# Reshaping a minibinder against a bacterial DUF5615 protein

The surface this binder covers is mostly helical, with a few adjoining loop residues, and mixes aromatic and aliphatic side chains with charged ones. It belongs to a bacterial DUF5615 domain-containing protein, and the binder is a 91-residue miniprotein. All structures and binding effects described here are computed, and only experiments could confirm them.

Target sequence: MTETVHLLADMNISPLTVALMQQQGWDVIRVSDRLPANAPDWEVLRLAREENRVLITHDLDFSSLLAISGWSKPSLITLRLHNVDPDTVARYVDRVLRRFGQRLLEGCAVSVDEQSIRLRPLPIS

Starting binder: HNSPSTEADKKLYRKIRATLIKVKKFLKKNNKGGEYEKHIHEIEAALKEFLPEERIDNPGLSPDEWAIAKWLFIKFSRLYPRVKKKVAANQ

A model of the two together, with the target as the first chain:
């Protein structure tokens, strides 16, 4: 299997987290690499969909927009971590990508906290 | 085959637009230290892209644009009373 997940980091993801993920070999870009740093959430979501990237964010608003839109992409990783140390965040994201990579390629929303990882297929019903 | 927007579409468009304008005005009035700057920017971008005055009689929004507009309506309709309470508590 040669297909890998490509990622878009919302601006609330630390640049240090993005750098760590890149060092781990992931293709990760930041929103500011394509759009103004203050781009509205729907522009961020459109960008992820257009470039077929999985969106990573701490913001709960993206899952509600996906639910209303009925879109099957982009896949979404929502981080609900108490500890947002960049090293810790990067480890959680790496674990999600390794465990759920195929599901993320197909279209899903993943929610992560310190106790659990929950997955919902897209579109959210 | 390009039929005009329905009366229901015009009514919903106007309701969403009026709500976002009302919330924006309140947030700007109470935006001390930039606390609501992200929300204000989000509303301003939406009014420009999806909800401009020029479309008020013929909205013509795509299904995706309607989804975003409705999401914003729900978001800010829920936010507004919470911000009003917060502002009143700080008086």
């Amino acid at each position: 299997m040669t297909e890998t997940v490509h990622l878009l980091a919302d601006m609330n993801i630390s640049p240090l987290t993005v750098a760590l993920m890149q060092q781990q070999g992931w293709d990760v870009i930041r929103v500011s690499d394509r759009l103004p740093a203050n781009a509205p959430d729907w522009e961020v979501l459109r960008l992820a969909r257009e470039e077929n990237r999985v969106l990573i964010t701490h913001d709960l608003d993206f899952s509600s927009l996906l639910a209303i839109s009925g879109w099957s992409k982009p896949s979404l990783i929502t981080l609900r971590l108490h500890n947002v140390d960049p090293d810790t965040v990067a480890r959680y994201v790496d674990r999600v990508l390794r465990r759920f990579g195929q599901r993320l390629l197909e279209g899903c929303a993943v929610s992560v906290d310190e106790q659990s990882i929950r997955l919902r297929p897209l579109p959210i019903s | 085959h390009n039929s005009p927007s329905t009366e229901a579409d015009k009514k919903l468009y106007r309701k969403i637009r009026a709500t976002l304008i009302k919330v924006k005005k309140f947030l700007k009035k109470n935006n001390k230290g930039g606390e609501y700057e992200k929300h204000i920017h989000e509303i301003e971008a939406a009014l420009k892209e999806f909800l401009p005055e020029e479309r008020i009689d013929n909205p013509g929004l795509s299904p995706d644009e309607w989804a975003i507009a409705k999401w914003l309506f729900i978001k800010f309709s829920r936010l507004y009373p919470r911000v009003k309470k917060k502002v009143a508590a700080n008086q």

Each variant is made from the baseline, the best design so far, and compared with it. The baseline stays unchanged unless substitutions are said to carry forward.

## Glu49Ala and Leu72Ala

What happens when alanine replaces one residue each in binder helices 2 and 3? The modelled interaction gets weaker. Glu49 hydrogen-bonds to target Trp42 and forms a salt bridge with target Arg46, although it lies near the like-charged target Glu43. Leu72 packs against the same tryptophan. Neither alanine keeps a steady contact, probably because a methyl group cannot reach far enough.

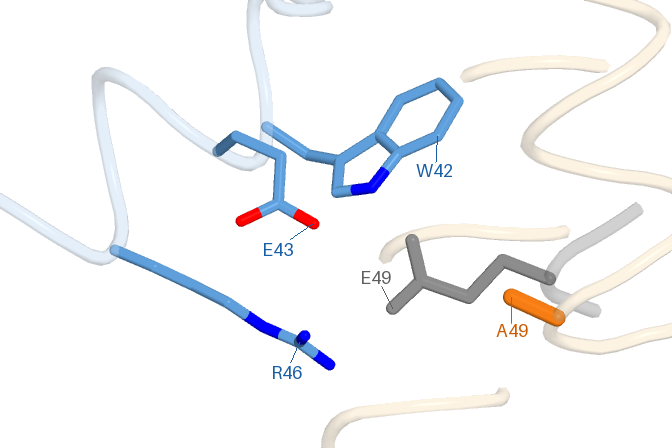
Glu49Ala beside target Trp42, Glu43 and Arg46, with the old side chain gray, the new one orange and target residues blue. Throughout, dashed lines are the polar contacts of just the one model drawn; a bond that most other predictions lack is treated as absent in the text.

## Ala46Asp and Lys75Ile

How does the binder fare with an added acid in helix 2 and one lysine fewer in helix 3? The pair is predicted to be very damaging, and no reliable binding arrangement emerges. In the baseline, Ala46 rests against target Trp42 and Lys75 pairs with target Asp61. Aspartate may crowd a charge against the ring, while isoleucine cannot form a salt bridge.

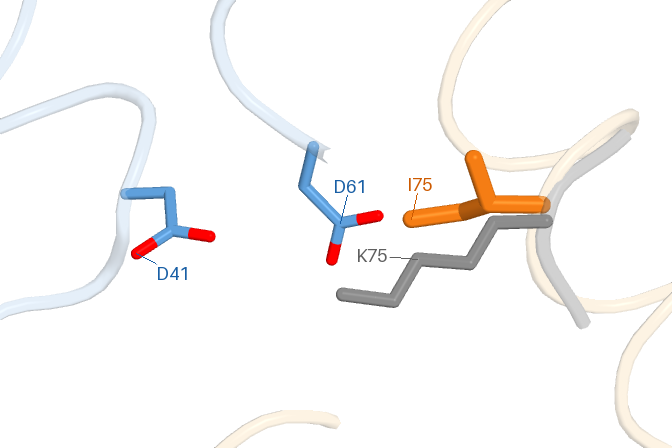
Lys75Ile, overlaid on the earlier design's pose, with target Asp41 and Asp61.

## Glu42Tyr and Ala67Lys

What do tyrosine in helix 2 and lysine in helix 3 bring? Predicted affinity decreases sharply, and the binder's placement becomes uncertain. Glu42 ordinarily lies against target Trp42, near target Asp41, while Ala67 touches target Ile68 and Ser69. Either bulkier replacement could obstruct a close fit.

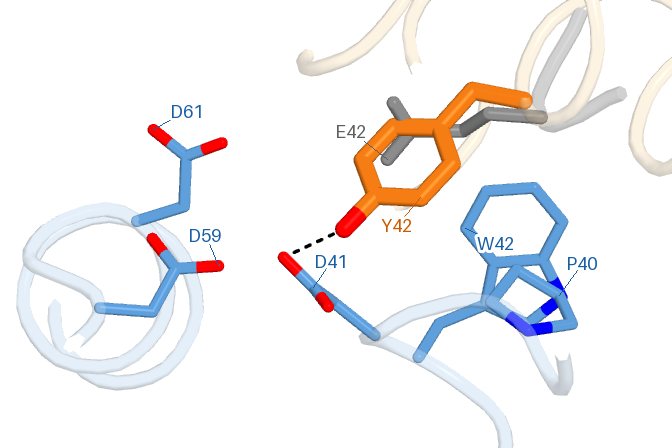
Glu42Tyr with target Pro40, Asp41, Trp42, Asp59 and Asp61.

## Lys15Phe and Trp71Tyr

What follows from phenylalanine in helix 1 and a smaller aromatic in helix 3? This variant is predicted to be harmful. Binder position 15 has no steady target contact either way. Binder Trp71 covers target Asp61, Ser64, Leu65 and Ile68 and hydrogen-bonds to that serine. Tyrosine loses both the bond and the Asp61 packing, suggesting that a single ring fits less well.

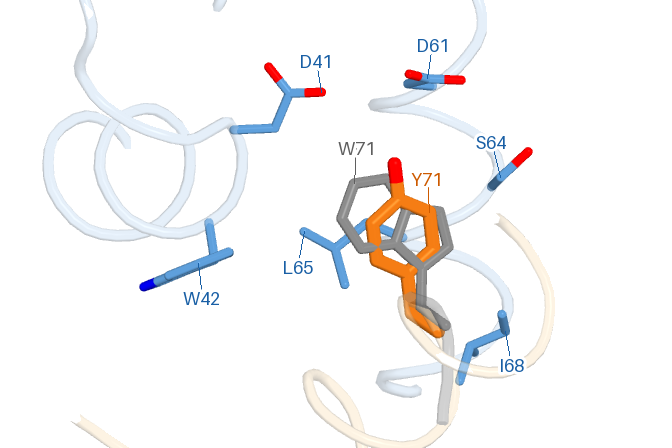
Trp71Tyr with target Asp41, Trp42, Asp61, Ser64, Leu65 and Ile68.

## Ala67Leu and Trp71Ser

Can helix 3 take a larger residue at one position and a smaller one a turn later? The exchange is predicted to be severely damaging, with no trustworthy model of the complex. Serine cannot reproduce the broad nonpolar face of binder Trp71, a plausible cause. Leucine may also crowd target Ile68 and Ser69, where alanine fits.

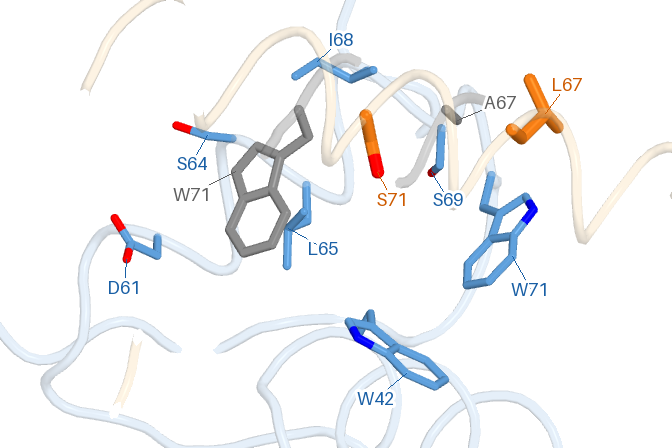
Trp71Ser and Ala67Leu with target Trp42, Asp61, Ser64, Leu65, Ile68, Ser69 and Trp71.

## Lys38His, His41Ser and Trp71Tyr

How does tyrosine at 71 perform alongside two helix 2 substitutions? Predicted affinity decreases. Here tyrosine keeps the tryptophan's packing partners but hydrogen-bonds to target Asp41 instead of Ser64. Serine gives up the packing and backbone hydrogen bond that His41 makes with target Asn38, and binder position 38 remains marginal. Either lost hydrogen bond could contribute.

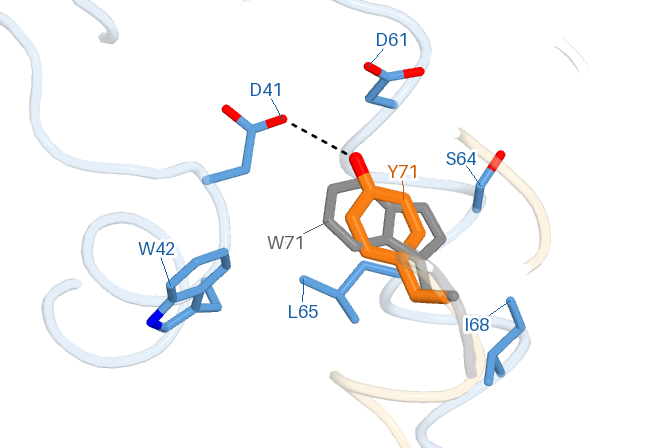
Trp71Tyr among target Asp41, Trp42, Asp61, Ser64, Leu65 and Ile68.

## Glu42Arg, Asp64Ile and Ile68Leu

What if a charge reversal in helix 2 accompanies two aliphatic replacements in helix 3? The set is predicted to be very harmful, leaving the binding geometry unresolved. Isoleucine cannot supply Asp64's salt bridge to target Arg49 or its hydrogen bond to target Trp71. Binder Glu42 and Ile68 both lie against target Trp42, so their replacements may also disturb that packing.

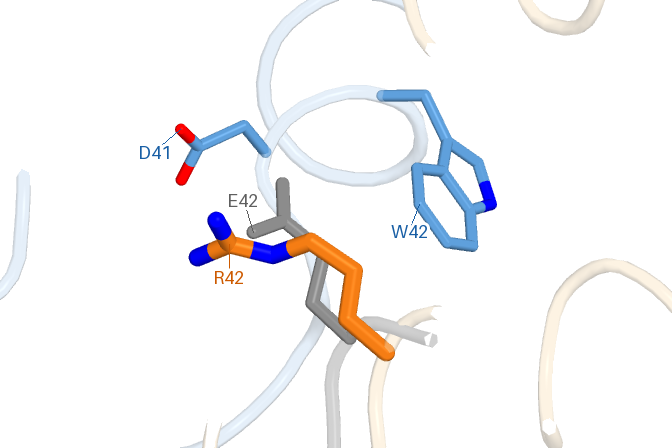
Glu42Arg with target Asp41 and Trp42.

## Glu42Gln and Ala45Val

What comes of an amide and a branched side chain on neighboring turns of helix 2? The modelled interaction gets stronger. Glutamine removes a negative charge beside target Asp41 and hydrogen-bonds to it instead. Both new residues retain target Trp42 and reach target Pro40.

Binder Lys38 also gains a salt bridge to target Asp41, and binder Trp71 reaches target Trp42, although binder Glu49 loses its hydrogen bond and salt bridge. Reduced repulsion and fuller packing plausibly share the credit. Both substitutions carry forward.

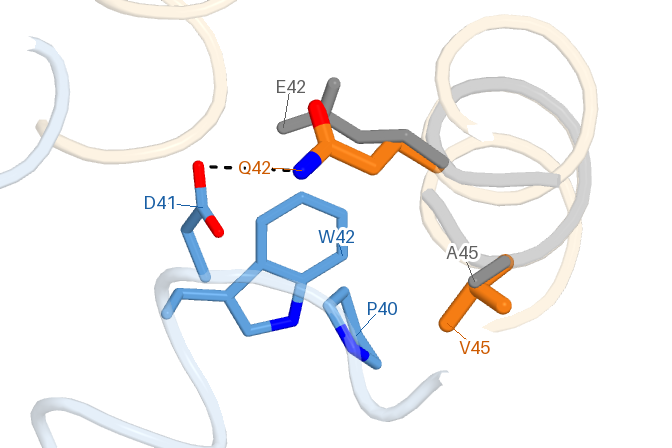
Glu42Gln and Ala45Val with target Pro40, Asp41 and Trp42.

## Gln42Lys and Glu49Arg

How do two positive charges in helix 2 fare? They are predicted to be highly damaging. Lys42 forms salt bridges with target Asp41 and Asp61, and Arg49 pairs with target Glu43, which previously faced a like charge. However, packing against target Pro40 disappears, as does binder Lys38's bridge to Asp41. The lysines may compete, and exposed ion pairs often yield little because they replace favorable contacts with water.

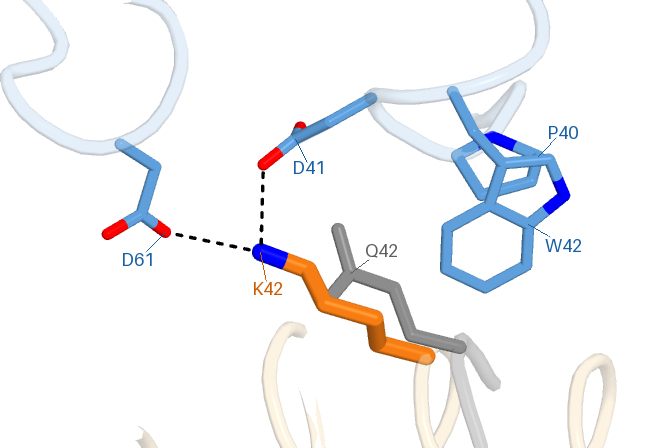
Gln42Lys with target Pro40, Asp41, Trp42 and Asp61.

## Phe50Met, Ala67Pro and Lys75His

What is the effect of methionine in helix 2 with proline and histidine in helix 3? Predicted affinity decreases steeply, and the complex cannot be modelled with confidence. Methionine removes an aromatic partner of target Trp42. Proline may distort the helix beside target Ser69, and histidine, shorter and mostly neutral, is unlikely to match lysine's pairing with target Asp61.

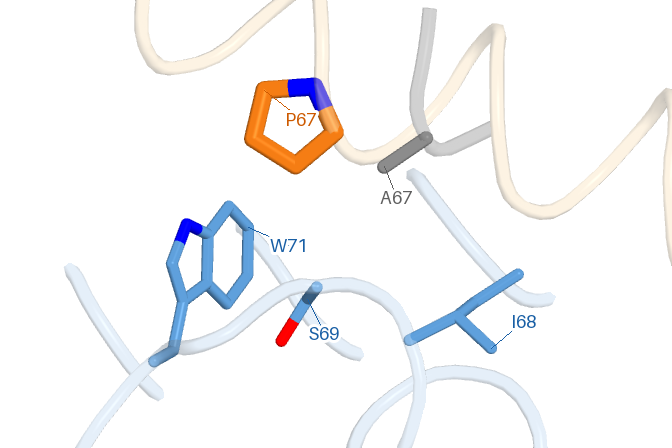
Ala67Pro with target Ile68, Ser69 and Trp71.

## Lys38Arg, Ala46Val and Leu72Met

What do three chemically conservative substitutions across helices 2 and 3 do? The modelled interaction gets much weaker. Arginine keeps the bridge to target Asp41 but trades target Asp59 for the backbone of target Ala37. Val46 and Met72 still touch target Trp42, while binder Trp71 moves its hydrogen bond from target Ser64 to the Asp61 backbone. These shifts do not readily explain so large a change.

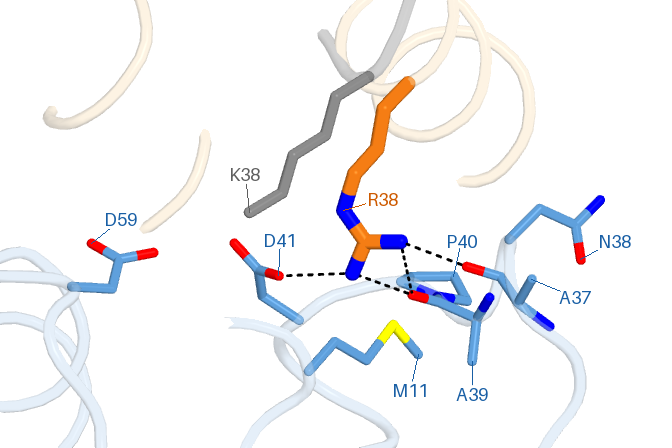
Lys38Arg with target Met11, Ala37, Asn38, Ala39, Pro40, Asp41 and Asp59.

## His41Tyr, Lys70Arg and Leu72Asp

How does tyrosine in helix 2 combine with arginine and aspartate in helix 3? The combination is predicted to be very harmful, and no dependable placement is found. Aspartate puts a charge where Leu72 packs against target Trp42, a likely penalty. Tyrosine may disrupt His41's bond to the target Asn38 backbone, whereas Lys70 only grazes target Ile68.

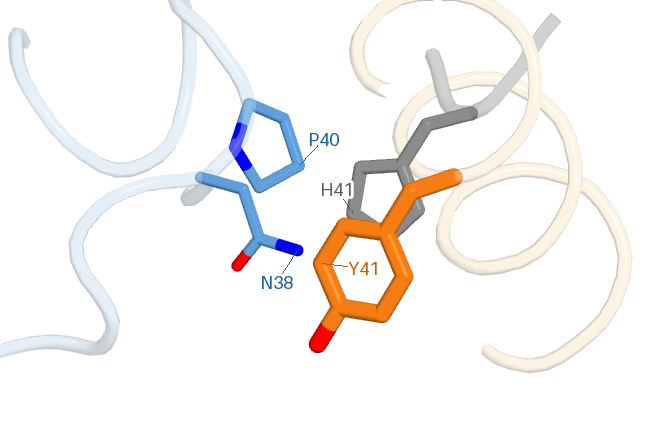
His41Tyr with target Asn38 and Pro40.

## Gln42Pro, Glu49His and Ala67Leu

What results from proline and histidine in helix 2, plus leucine in helix 3? Predicted affinity decreases greatly. Proline keeps target Trp42 but loses the Pro40 packing and Asp41 hydrogen bond, and may strain the helix. His49 makes no steady contact, while Leu67 adds target Ile68. Binder Lys38 loses its bridges to target Asp41 and Asp59, and binder Asp64 its bridge to target Arg49, suggesting a wider disturbance.

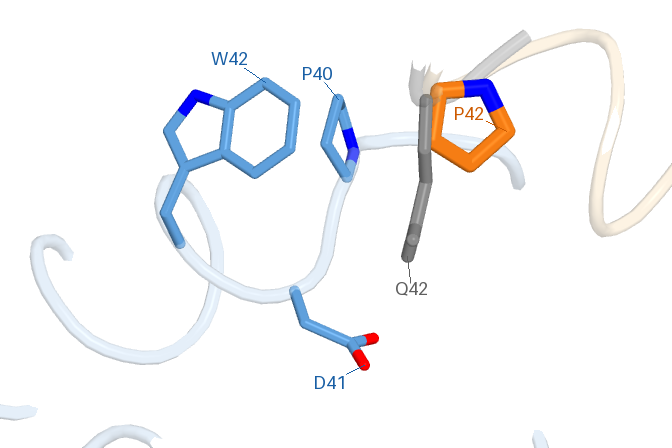
Gln42Pro with target Pro40, Asp41 and Trp42.

## Pro4Val and Asp64Glu

What changes with valine in a loop and a longer acid in helix 3? The pair is predicted to be tolerated, with no clear gain. Binder position 4 has no steady target contact either way. Glutamate still packs against target Trp71 but loses the hydrogen bond to it, and pairs with target Arg46 instead of Arg49. One salt bridge apparently stands in for another.

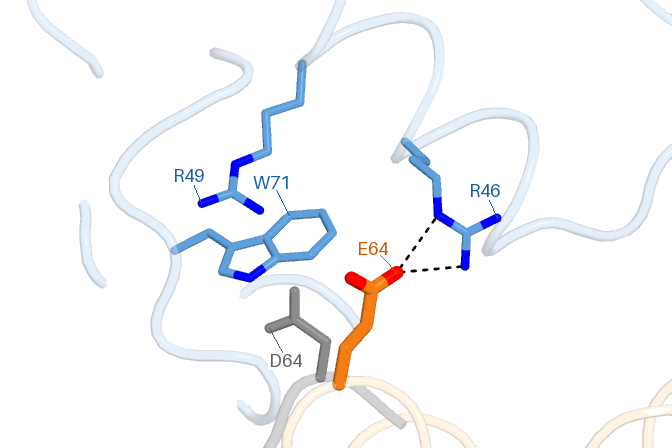
Asp64Glu with target Arg46, Arg49 and Trp71.

## Gly60Asn and Asp64Glu

How does that glutamate behave with a different loop substitution? This variant is predicted to be harmless, about level with the baseline. Neither Gly60 nor Asn60 steadily touches the target, and Glu64 again meets target Arg46 and Trp71. The repeated result suggests that either acid suits this position.

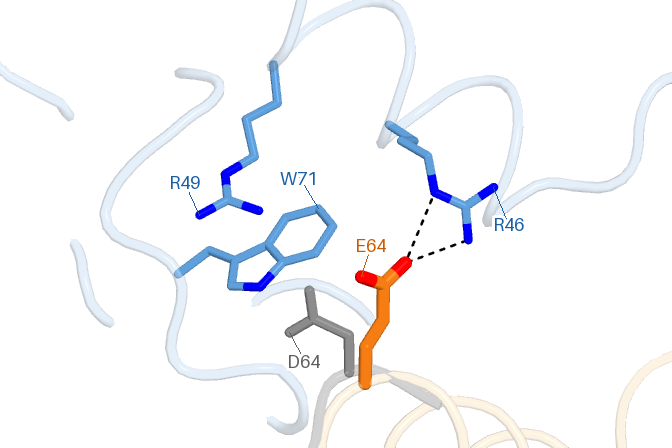
Asp64Glu beside target Arg46, Arg49 and Trp71.

## Ala46Ser, Leu72Ile and Ile74Met

What does a hydroxyl in helix 2 do alongside two nonpolar swaps in helix 3? The modelled interaction gets far weaker. Ser46 replaces packing with a hydrogen bond to target Trp42, Ile72 still touches that ring, and Met74 packs more fully against target Ile68. Despite gains elsewhere, binder Gln42 loses target Trp42, and both it and binder Lys38 lose their bonds to target Asp41. Those losses may outweigh the additions.

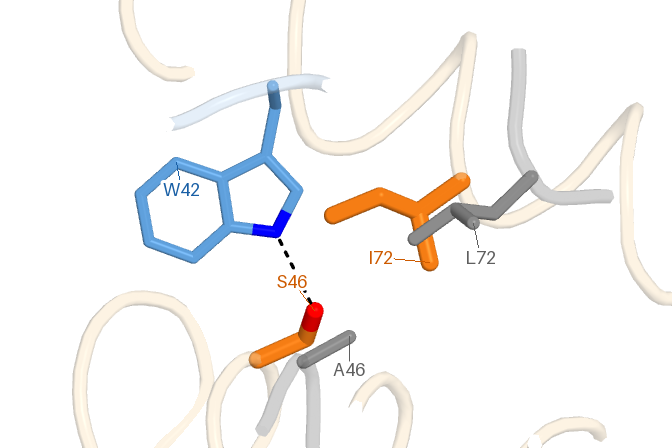
Ala46Ser and Leu72Ile with target Trp42.

## His39Asp, Ala46Gly and Glu49Gln

What happens with all three of these substitutions in helix 2? They are predicted to be advantageous. Gln49 removes the like charge near target Glu43 and restores a hydrogen bond to target Trp42. Gly46 only brushes that ring, perhaps leaving it room to settle, and binder position 39 has no steady contact before or after. Binder Gln42 now bonds to the backbone of target Asp41. The individual contributions cannot be separated, and all three carry forward.

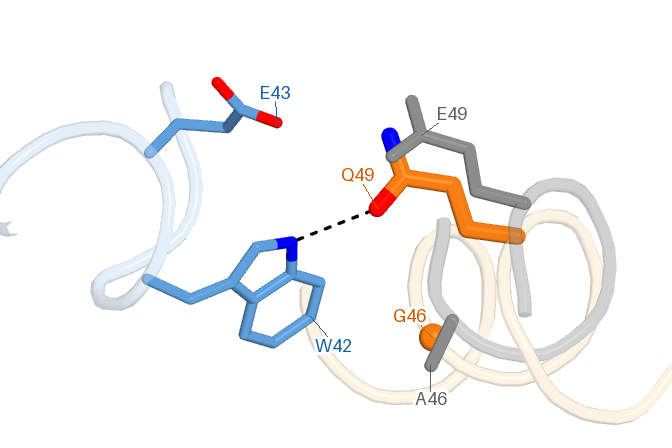
Glu49Gln and Ala46Gly with target Trp42 and Glu43.

## Pro59Val, Trp71Tyr and Leu72Ala

How does the baseline respond to a loop valine and two smaller residues in helix 3? Predicted affinity decreases drastically, and the binding arrangement becomes uncertain. Pro59 has no steady target contact. Binder Trp71, however, now spans target Asp41, Trp42, Asp61, Ser64, Leu65 and Ile68, and binder Leu72 supports target Trp42. Shrinking both probably hollows out the interface.

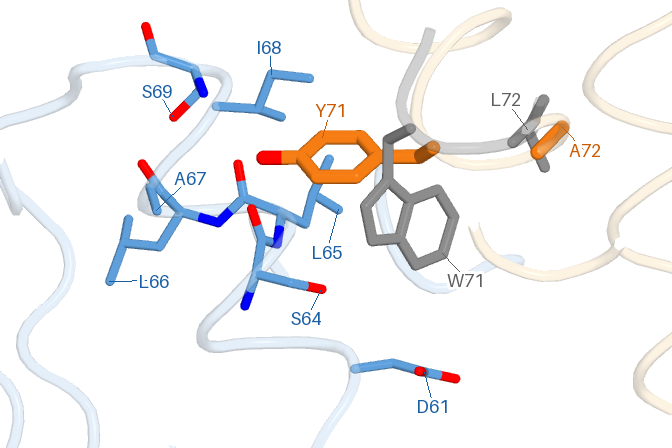
Trp71Tyr and Leu72Ala, overlaid on the earlier design's pose, with target Asp61, Ser64, Leu65, Leu66, Ala67, Ile68 and Ser69.

## What this target wants from a binder

The best design combines His39Asp, Glu42Gln, Ala45Val, Ala46Gly and Glu49Gln. Its modelled interface is confident, and its predicted binding is far stronger than that of the start.

Final binder: HNSPSTEADKKLYRKIRATLIKVKKFLKKNNKGGEYEKDIHQIEVGLKQFLPEERIDNPGLSPDEWAIAKWLFIKFSRLYPRVKKKVAANQ

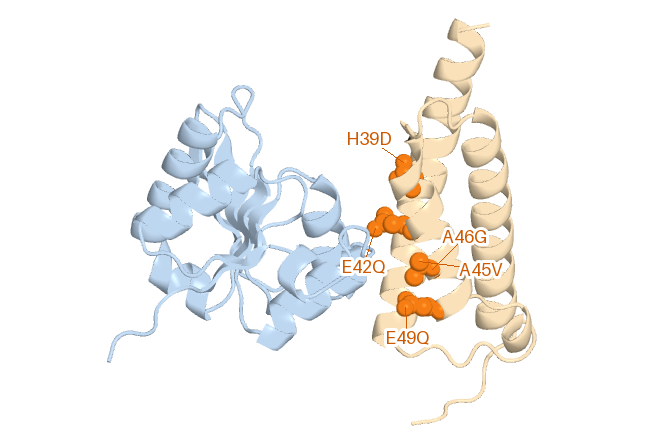
The whole final complex, with the target pale blue, the binder pale orange and side chains that differ from the start as orange spheres.

The predictions favor surrounding target Trp42 with nonpolar side chains from binder Val45, Phe50, Ile68 and Leu72, with glycine or alanine at 46. They also favor tryptophan at binder position 71, bridging that ring and the target surface from Asp61 to Ile68, with a small alanine nearby at 67.

Beside target Asp41 and Glu43, neutral glutamines at binder positions 42 and 49 appear preferable, offering hydrogen bonds without repulsion. Binder Lys38 pairs with target Asp41 and Asp59, Lys75 with target Asp61, and His41 holds the target Asn38 backbone. Either acid serves at binder position 64, against target Trp71.

Because substitutions came in groups, the cautions are inferences. The predictions argue against shrinking binder residues 71 and 72, putting charges at 46 or 72, placing proline in the contacting helices, and adding positive charges at 42 and 49 simply because target acids lie nearby.